Designing a minibinder against a FadR family regulator

The target is a DNA-binding transcriptional regulator of the FadR family from Actinomycetes: MNSVEKDVFSVDLGRVRDDSVSKLVDGVVHQLEMTIAVGLLAGGERLPTEAELAAKLQVSTVTLRQALTVLRDRGLIETRRGRGGGSYVRDFGTADRERADAQLRTTSAEKLRDLGDLVGALTGAATRLAALRALPEDVDRLEDLARNFAEATRADVRRRADSRFHIELGAAAQSSHLTTLIVQAQAQVAPLLWDTDALDPHDAIREHSLIVEAIRNRDPDAAHRHALEHCARETRVLVDRHLALAAT

The starting design is a 90-residue helical minibinder: MSKKELIERLAKEAKEIVKTSKDNDDKFKGIQELKREYYKSQPDDDDIVEILENIFTFLFILLYFDNDDDNDFFFFFLDFFVSIFLFNDD

A model of the two together, with the target as the first chain:
């Protein structure tokens, strides 16, 4: 990762290092934020206790509690009391929609277009390379992931399915760097697209199908074009949502 | 094979790939091949498929944070994530 990507995300997290408690706390926070943002941890999932995690990971309970406190303050996890108590990933609900809307309201149209340009560049390149490089098994997986997206009925499930599809485009392109950058881009864009309830999935379902078919047909120009059109439409949705929220 | 045994086996295999790989490109290739090997068995149990999808997507997330010279971050967060999966699989 170069320094430009670090600055774009406004998070000063390097890799977790053994030289400070603060760096370890920041690493745990960032990793869980990304995992939740792409949808891999669903609402209602229970975390092991602080003592259990500290023992297994051989870190102090103070360190782990600090990380969990940051996640709790950001509304990503919650504490439940009583016999079944502990830390849980917060259930998807009104607060998540409000958080996505707040982020869209406060992020300028210019910055949303810049994010969309990045997503388009990454997705377009990965999709074009997948049309040249994907194995038949990779295409079958992309088709399965597109079907899972089409079948999703909840916003959090849809966010996860969308993220899995896009990350698999990087994997099918056989590019480690594109895959890791797509993970980062999905952590930023997927909650904005799906948690706000602002985007009808119908268009995305069709666009995913066009992408998979172009990859199956080994047509890199069509694959690239379909990916760029898909990302451009989603960018327009985000910008339009921002303008609507800002007018109120 | 039980869900616990699958998760523990995948974690062990992923760690060995990372440990024996010279850089992130080799790590990525090894993880992709491991993924293809598991999907060649054509699993038809929905729970097994979900576990595979979760674990392999998470492994790609870990490569984003990984240092070519230092695998401690990868091992730490893989163990952390596996603990969450096993805890919630009860």
């Amino acid at each position: 990762m170069n320094s430009v990507e670090k600055d774009v995300f406004s998070v000063d997290l390097g890799r977790v290092r053994d030289d400070s408690v603060s760096k370890l706390v920041d690493g745990v926070v960032h990793q869980l934020e990304m995992t939740i943002a792409v949808g891999l941890l669903a609402g209602g999932e229970r975390l092991p206790t602080e003592a259990e995690l500290a023992a297994k990971l051989q870190v102090s309970t103070v360190t782990l509690r600090q990380a969990l406190t940051v996640l709790r303050d950001r509304g990503l996890i919650e504490t439940r009391r009583g016999r079944g108590g502990g830390s849980y990933v917060r259930d998807f609900g009104t607060a998540d929609r409000e958080r996505a809307d707040a982020q869209l309201r406060t992020t300028s149209a210019e910055k949303l277009r810049d994010l969309g340009d990045l997503v388009g560049a990454l997705t377009g390149a990965a999709t074009r390379l997948a049309a040249l490089r994907a194995l038949p098994e990779d295409v079958d997986r992309l088709e399965d992931l597109a079907r899972n997206f089409a079948e999703a009925t909840r916003a959090d499930v849809r966010r996860r399915a969308d993220s899995r599809f896009h990350i698999e485009l990087g994997a099918a392109a056989q590019s480690s760097h594109l895959t890791t950058l797509i993970v980062q881009a999905q952590a930023q864009v997927a909650p904005l697209l799906w948690d706000t309830d602002a985007l009808d999935p119908h268009d995305a379902i069709r666009e995913h199908s066009l992408i998979v078919e172009a990859i199956r047909n080994r047509d890199p120009d069509a694959a690239h074009r379909h990916a760029l059109e898909h990302c451009a439409r989603e960018t327009r949705v985000l910008v339009d949502r921002h303008l609507a929220l800002a007018a109120t | 094979m039980s869900k616990k045994e699958l998760i523990e086996r995948l974690a062990k295999e992923a760690k060995e790939i990372v440990k024996t790989s010279k850089d992130n490109d080799d790590k990525f290739k090894g993880i992709q091949e491991l993924k293809r090997e598991y999907y060649k068995s054509q699993p038809d149990d929905d729970d097994i498929v979900e576990i595979l999808e979760n674990i392999f997507t998470f492994l790609f997330i870990l490569l984003y944070f990984d240092n070519d010279d230092d695998n401690d971050f990868f091992f730490f967060f893989l163990d952390f994530f596996v603990s969450i999966f096993l805890f919630n699989d009860d």

The site has two parts. On one side, the binder's fourth helix lays its phenylalanines along a largely nonpolar stretch of the target, including Leu24, Val28, Leu47 and Leu57. On the other, its second and third helices meet the target's Ala171 and Thr179 and a charged region around Arg141, Arg160 and Arg164. All structures and outcomes here come from computational prediction, and real binding may differ. Each step mutates the template, meaning the best design so far, and is judged against it.

The first step, E53W in helix 3, gives a poorer predicted binder. The glutamate forms a salt bridge with the target's Arg164. Tryptophan still lies against that arginine and reaches Leu145, but it probably gives up the charge pairing for too little in return.

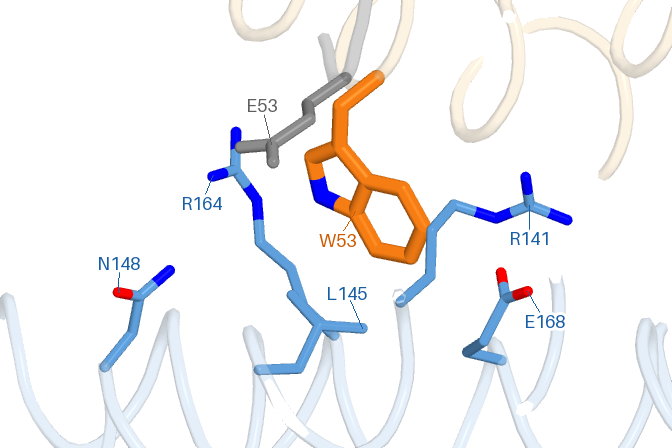
E53W near the target's Leu145 and Arg164, with the old side chain in gray, the new one in orange and target residues in blue. Throughout, dashed lines are the polar contacts of just the one model drawn; the text goes by what most predictions agree on, which may be fewer bonds.

With F76Y and F77Y together in helix 4, the design is predicted to bind worse. The phenylalanines cover the target's Leu24, Gly27, Val28 and Leu57, whereas the double mutant has no reliable placement. Burying a hydroxyl on this greasy surface may be costly, though either tyrosine could be responsible.

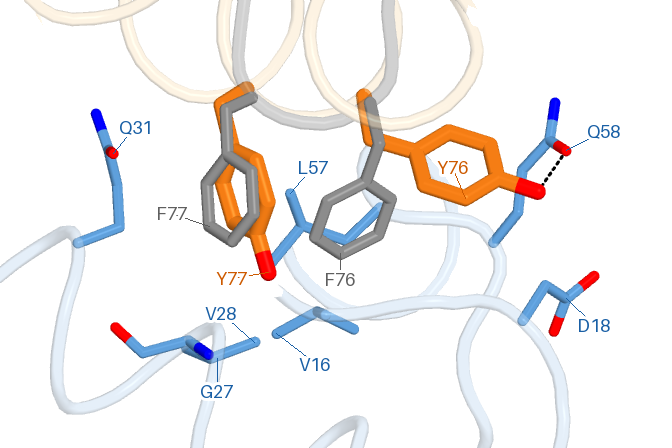
F76Y and F77Y with the target's Gly27, Val28, Gln31 and Leu57.

Combining E50D and F81M outperforms the template in silico. In helix 3, the shorter Asp50 keeps a salt bridge to the target's Arg164 but loses the one to Arg160. In helix 4, flexible Met81 settles against the target's Leu41, which phenylalanine only grazes. That closer fit may explain the gain, but the two effects cannot be separated. Both mutations enter the template.

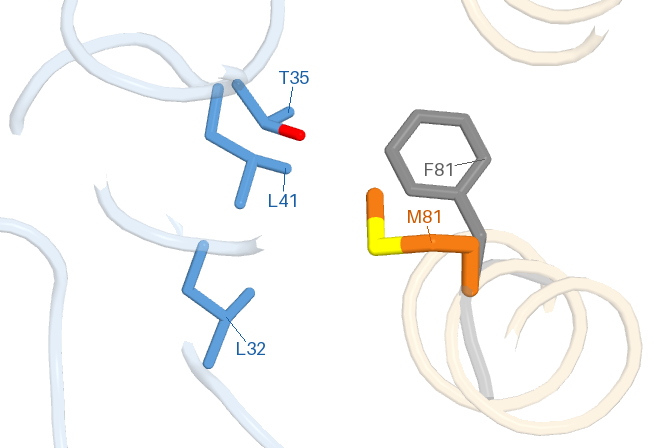
F81M with the target's Leu32, Thr35 and Leu41.

F28H, in helix 2, underperforms in silico. Phenylalanine spreads over the target's Gln174, Ser175, Ser176 and Thr179, while histidine retains only Ser176. The smaller, more polar ring seems to cover this patch less well.

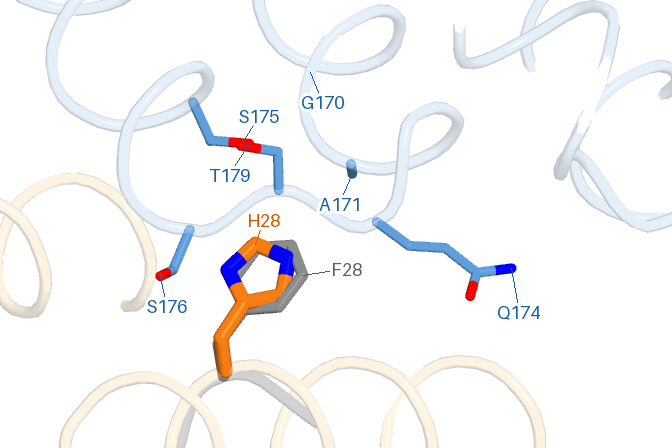
F28H with the target's Gln174, Ser175, Ser176 and Thr179.

The pair R36Q and F76V makes a far poorer predicted binder. It removes a salt bridge from helix 2 to the target's Asp138 and shrinks the side chain resting on Leu24, Val28, Leu57 and Val59. The mutant cannot be positioned with confidence, so it is unclear which loss matters.

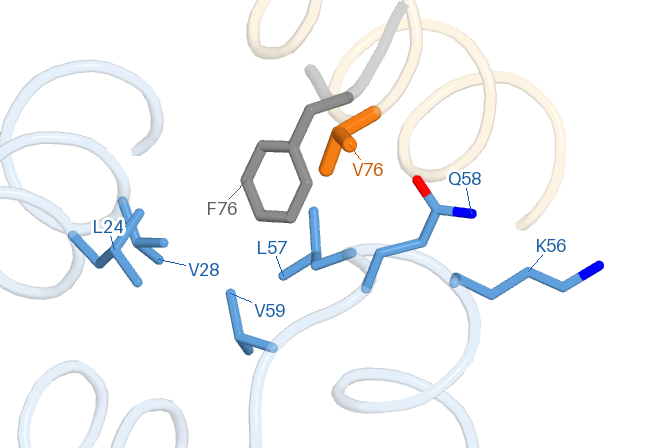
F76V with the target's Leu24, Val28, Leu57 and Val59.

After F87E, near the end of helix 4, the design is predicted to bind much worse. The ring lies on the target's Arg46, Leu47 and Pro48, but glutamate finds no lasting partner, even with an arginine available. The binder's Phe76 and Phe77 also lose contacts, suggesting that Phe87 helps seat the whole helix.

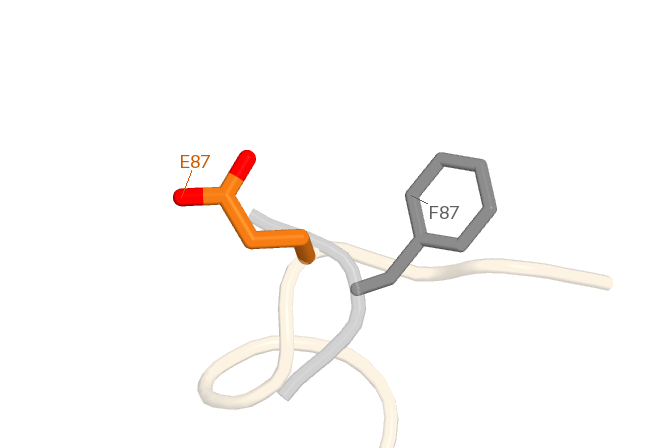
F87E, with the old binder overlaid on the new pose and no target residue near enough to draw.

F58N, in helix 3, underperforms by a wide margin in silico. Phenylalanine touches the target's Gln31 in this template, and asparagine touches Leu40 instead. That exchange alone hardly explains the drop. The binder's Phe77 and Phe87 lose contacts too, so a short polar residue here may unsettle helix 4.

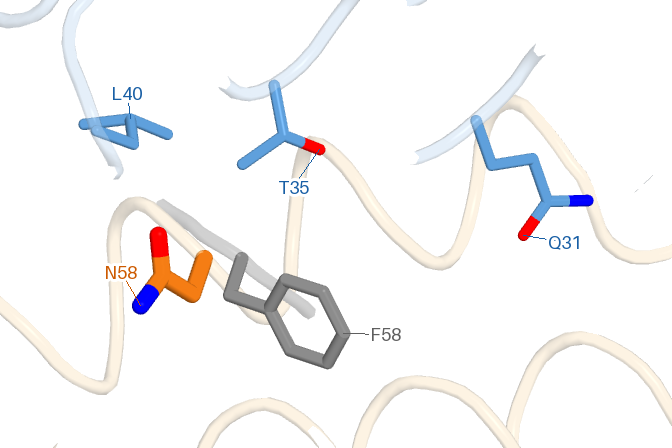
F58N with the target's Gln31, Thr35 and Leu40.

Further along helix 3, F65N is predicted to bind about as well as the template. The ring's contacts with the target's His30, Gln31 and Met34 give way to a hydrogen bond with Gln31, apparently an even trade. The template keeps Phe65.

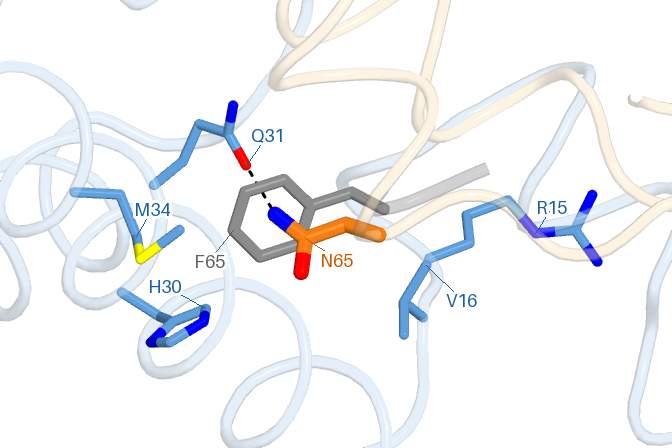
F65N with the target's His30, Gln31 and Met34.

The next step joins Y39L, S83Y and F87K, and yields a poorer predicted binder. Leu39 preserves contact with the target's Arg141, and Tyr83, like the serine, only skims the surface. Lys87 replaces the ring's packing with a positive charge beside the target's Arg46. It is the likeliest cause, given the result with F87E, although it is not isolated here.

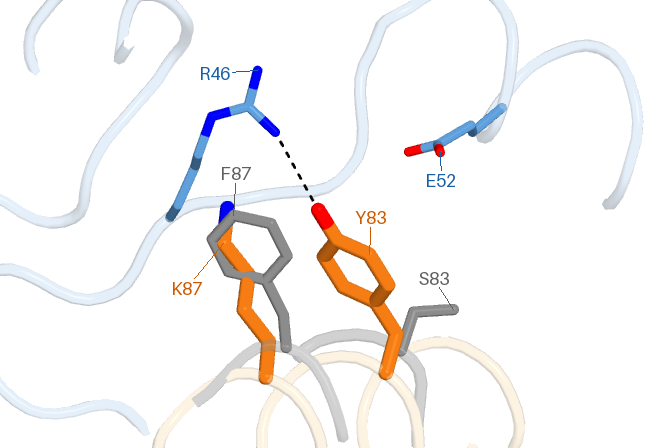
F87K and S83Y with the target's Arg46 and Glu52, the old binder overlaid on the new pose.

L62M with L63A, both in helix 3, is predicted to bind worse. Either residue at position 62 just brushes the target's Gln31, and alanine loses Leu63's faint contact with Arg15 and Thr180. Such small changes explain little. The leucines may instead support the binder's own structure, since its Phe60 slips off the target's Thr179.

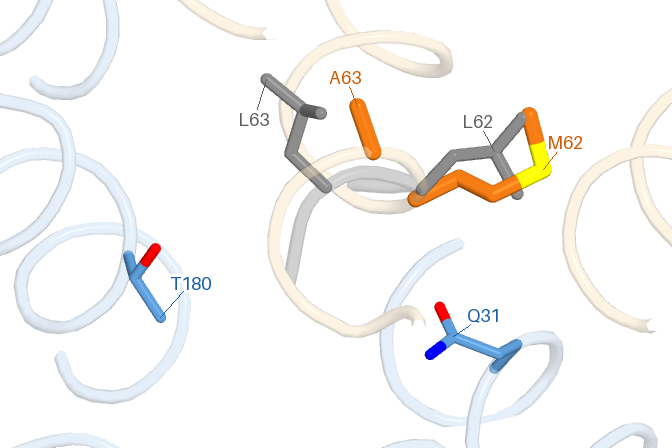
L62M and L63A with the target's Gln31 and Thr180.

R36E together with F65L underperforms badly in silico, and no dependable pose emerges. Glutamate reverses the charge that pairs with the target's Asp138, while leucine replaces the ring on His30, Gln31 and Met34. As position 65 accepts asparagine, repulsion at position 36 is a reasonable but unproven suspect.

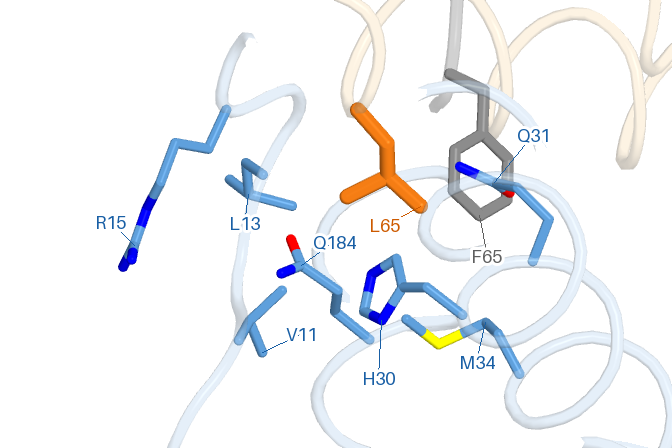
F65L with the target's His30, Gln31 and Met34.

I17V and F60Y produce a better predicted binder. Position 17, in helix 1, has no consistent contact with the target before or after. In helix 3, Tyr60 keeps the phenylalanine's contacts with the target's Ala171 and Thr179 and adds Ile167. This wider coverage is a plausible source of the gain, though Val17 could act through the fold. Both are carried forward.

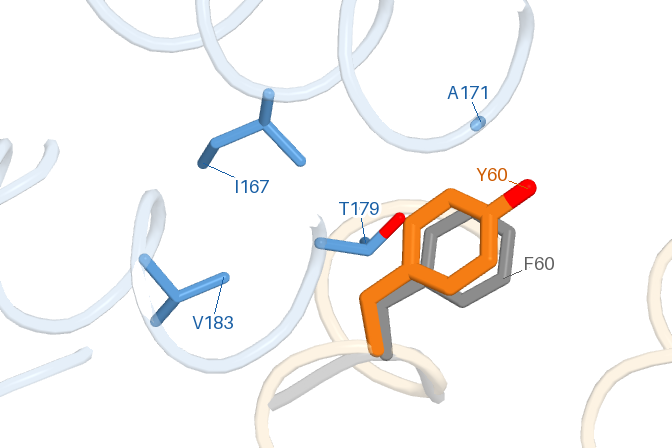
F60Y with the target's Ile167, Ala171 and Thr179.

With F80A in helix 4, the design is predicted to bind worse. Phenylalanine fills the space among the target's Val28, Leu32, Leu53 and Leu57, which a methyl group can scarcely reach. The binder's Phe73 and Phe76 lose contacts as well, so the gap probably loosens the neighbouring turns.

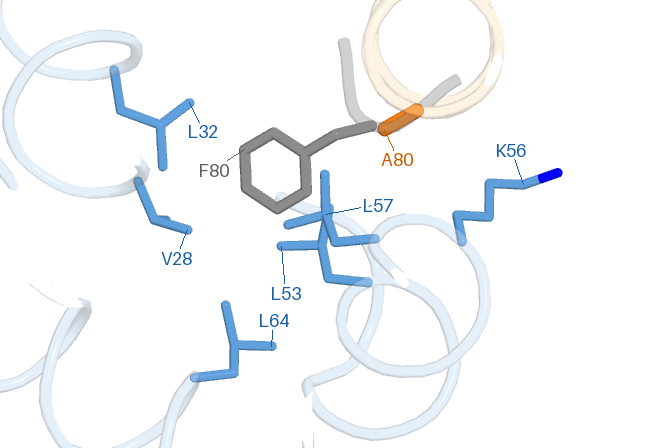
F80A with the target's Val28, Leu32, Leu53 and Leu57.

The triple mutation R36Y, I61A and I84L performs about the same as the template in silico. Tyr36 exchanges the salt bridge for hydrogen bonds to the target's Asp138 and Gln174, so a positive charge is not essential there in this combination. Ala61 largely withdraws from the target's Val183, and Leu84 moves from Leu47 toward Leu41. Gains and losses may cancel, and none of the three is kept.

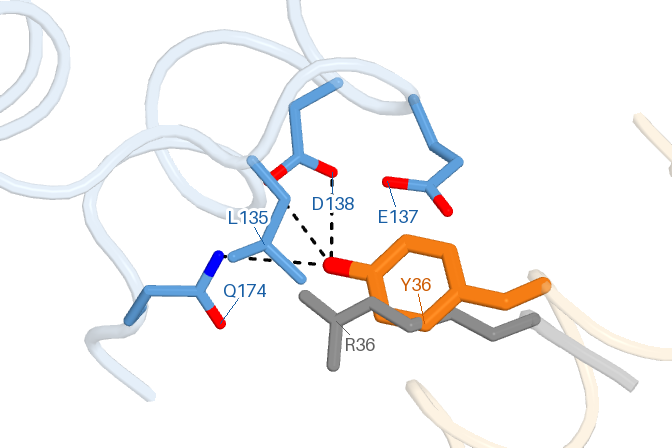
R36Y with the target's Leu135, Glu137, Asp138 and Gln174.

F58K with the reversion M81F is a comparable predicted binder. Where Phe58 makes only light contact, lysine forms a salt bridge with the target's Glu45 and a hydrogen bond to the Leu40 backbone. Phe81 meets the target's Leu40 and Leu41. However, the binder shifts and its Asp50 parts from the target's Arg164, perhaps offsetting the new bonds. The template is unchanged.

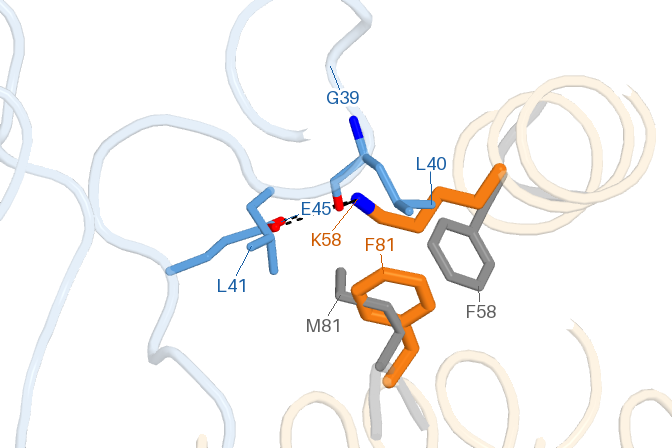
F58K and M81F with the target's Leu40, Leu41 and Glu45, the old binder overlaid on the new pose.

Y60L underperforms the template in silico. Leucine holds on to the target's Thr179 but loses Ile167 and Ala171. A nonpolar side chain is apparently not enough here without the reach of a ring.

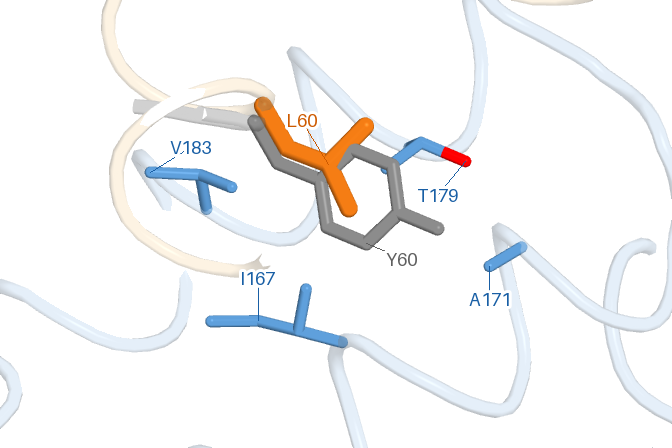
Y60L with the target's Ile167, Ala171 and Thr179.

E53Y is predicted to bind better and joins the template. By now the glutamate merely leans on the target's Arg164, without a salt bridge. Tyrosine contacts the target's Arg141, Asp144, Leu145 and Arg164 and forms a hydrogen bond with Asp144. Tryptophan made no such bond, which suggests that this site rewards a ring with a well-placed polar tip, although the two were tried on different templates.

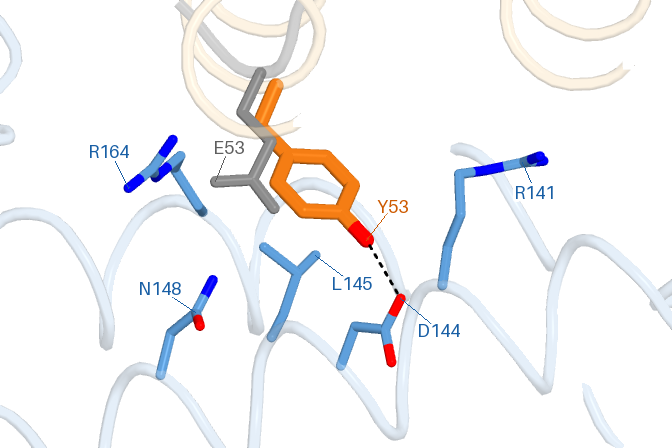
E53Y with the target's Arg141, Asp144, Leu145 and Arg164.

The combination of N54D, F77L and N88A is a better predicted binder, and all three are kept. In helix 3, Asp54 replaces a hydrogen bond to the target's Arg164 with salt bridges to Arg160 and Arg164, and the binder's Asp50 regains Arg160. Leu77 preserves the ring's contacts with the target's Gly27, Val28 and Gln31, adding a backbone hydrogen bond to Gln31. Ala88 stays against the target's Glu45 but lets go of Arg46. Better charge matching is a likely contributor, though no mutation is tested alone.

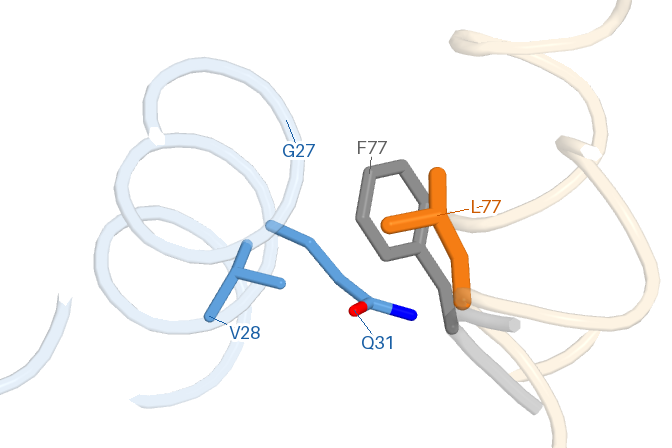
F77L with the target's Gly27, Val28 and Gln31.

This is the best design overall. It carries I17V, E50D, E53Y, N54D, F60Y, F77L, F81M and N88A, has a confidently modelled interface, and is predicted to bind far better than the starting design: MSKKELIERLAKEAKEVVKTSKDNDDKFKGIQELKREYYKSQPDDDDIVDILYDIFTFLYILLYFDNDDDNDFFFFLLDFMVSIFLFADD

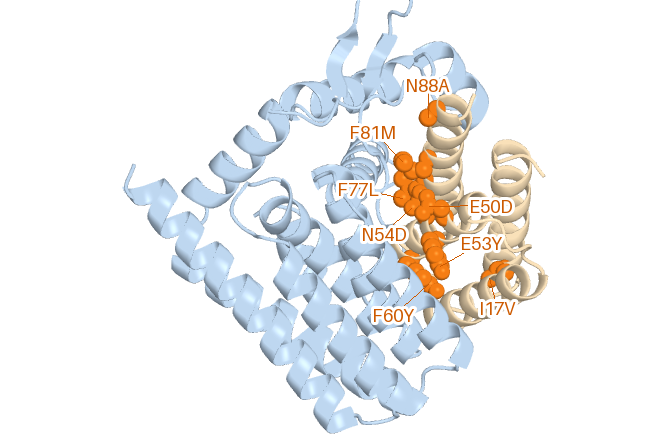
The whole final complex, with the target in pale blue, the binder in pale orange and side chains that differ from the start as orange spheres.

For this target, the predictions favor a continuous nonpolar face on the binder's helix 4. Phe80 and Phe87 have the clearest support, with Phe76, Leu77 and Met81 completing the surface. On helices 2 and 3, they favor phenylalanine at position 28 over the target's Gln174 to Thr179 stretch, tyrosine at 60 against Ile167 and Ala171, and tyrosine at 53 bonded to Asp144. Aspartates at binder positions 50 and 54 complement the target's Arg160 and Arg164.

The same predictions argue against shrinking the side chains at binder positions 28, 60 and 80, placing a charge at 87, or using asparagine at 58 or tryptophan at 53. Paired tyrosines at 76 and 77 are also disfavored, as is, less certainly, an acid at 36 facing the target's Asp138. Position 65 appears more forgiving, accepting a hydrogen bond in place of a ring.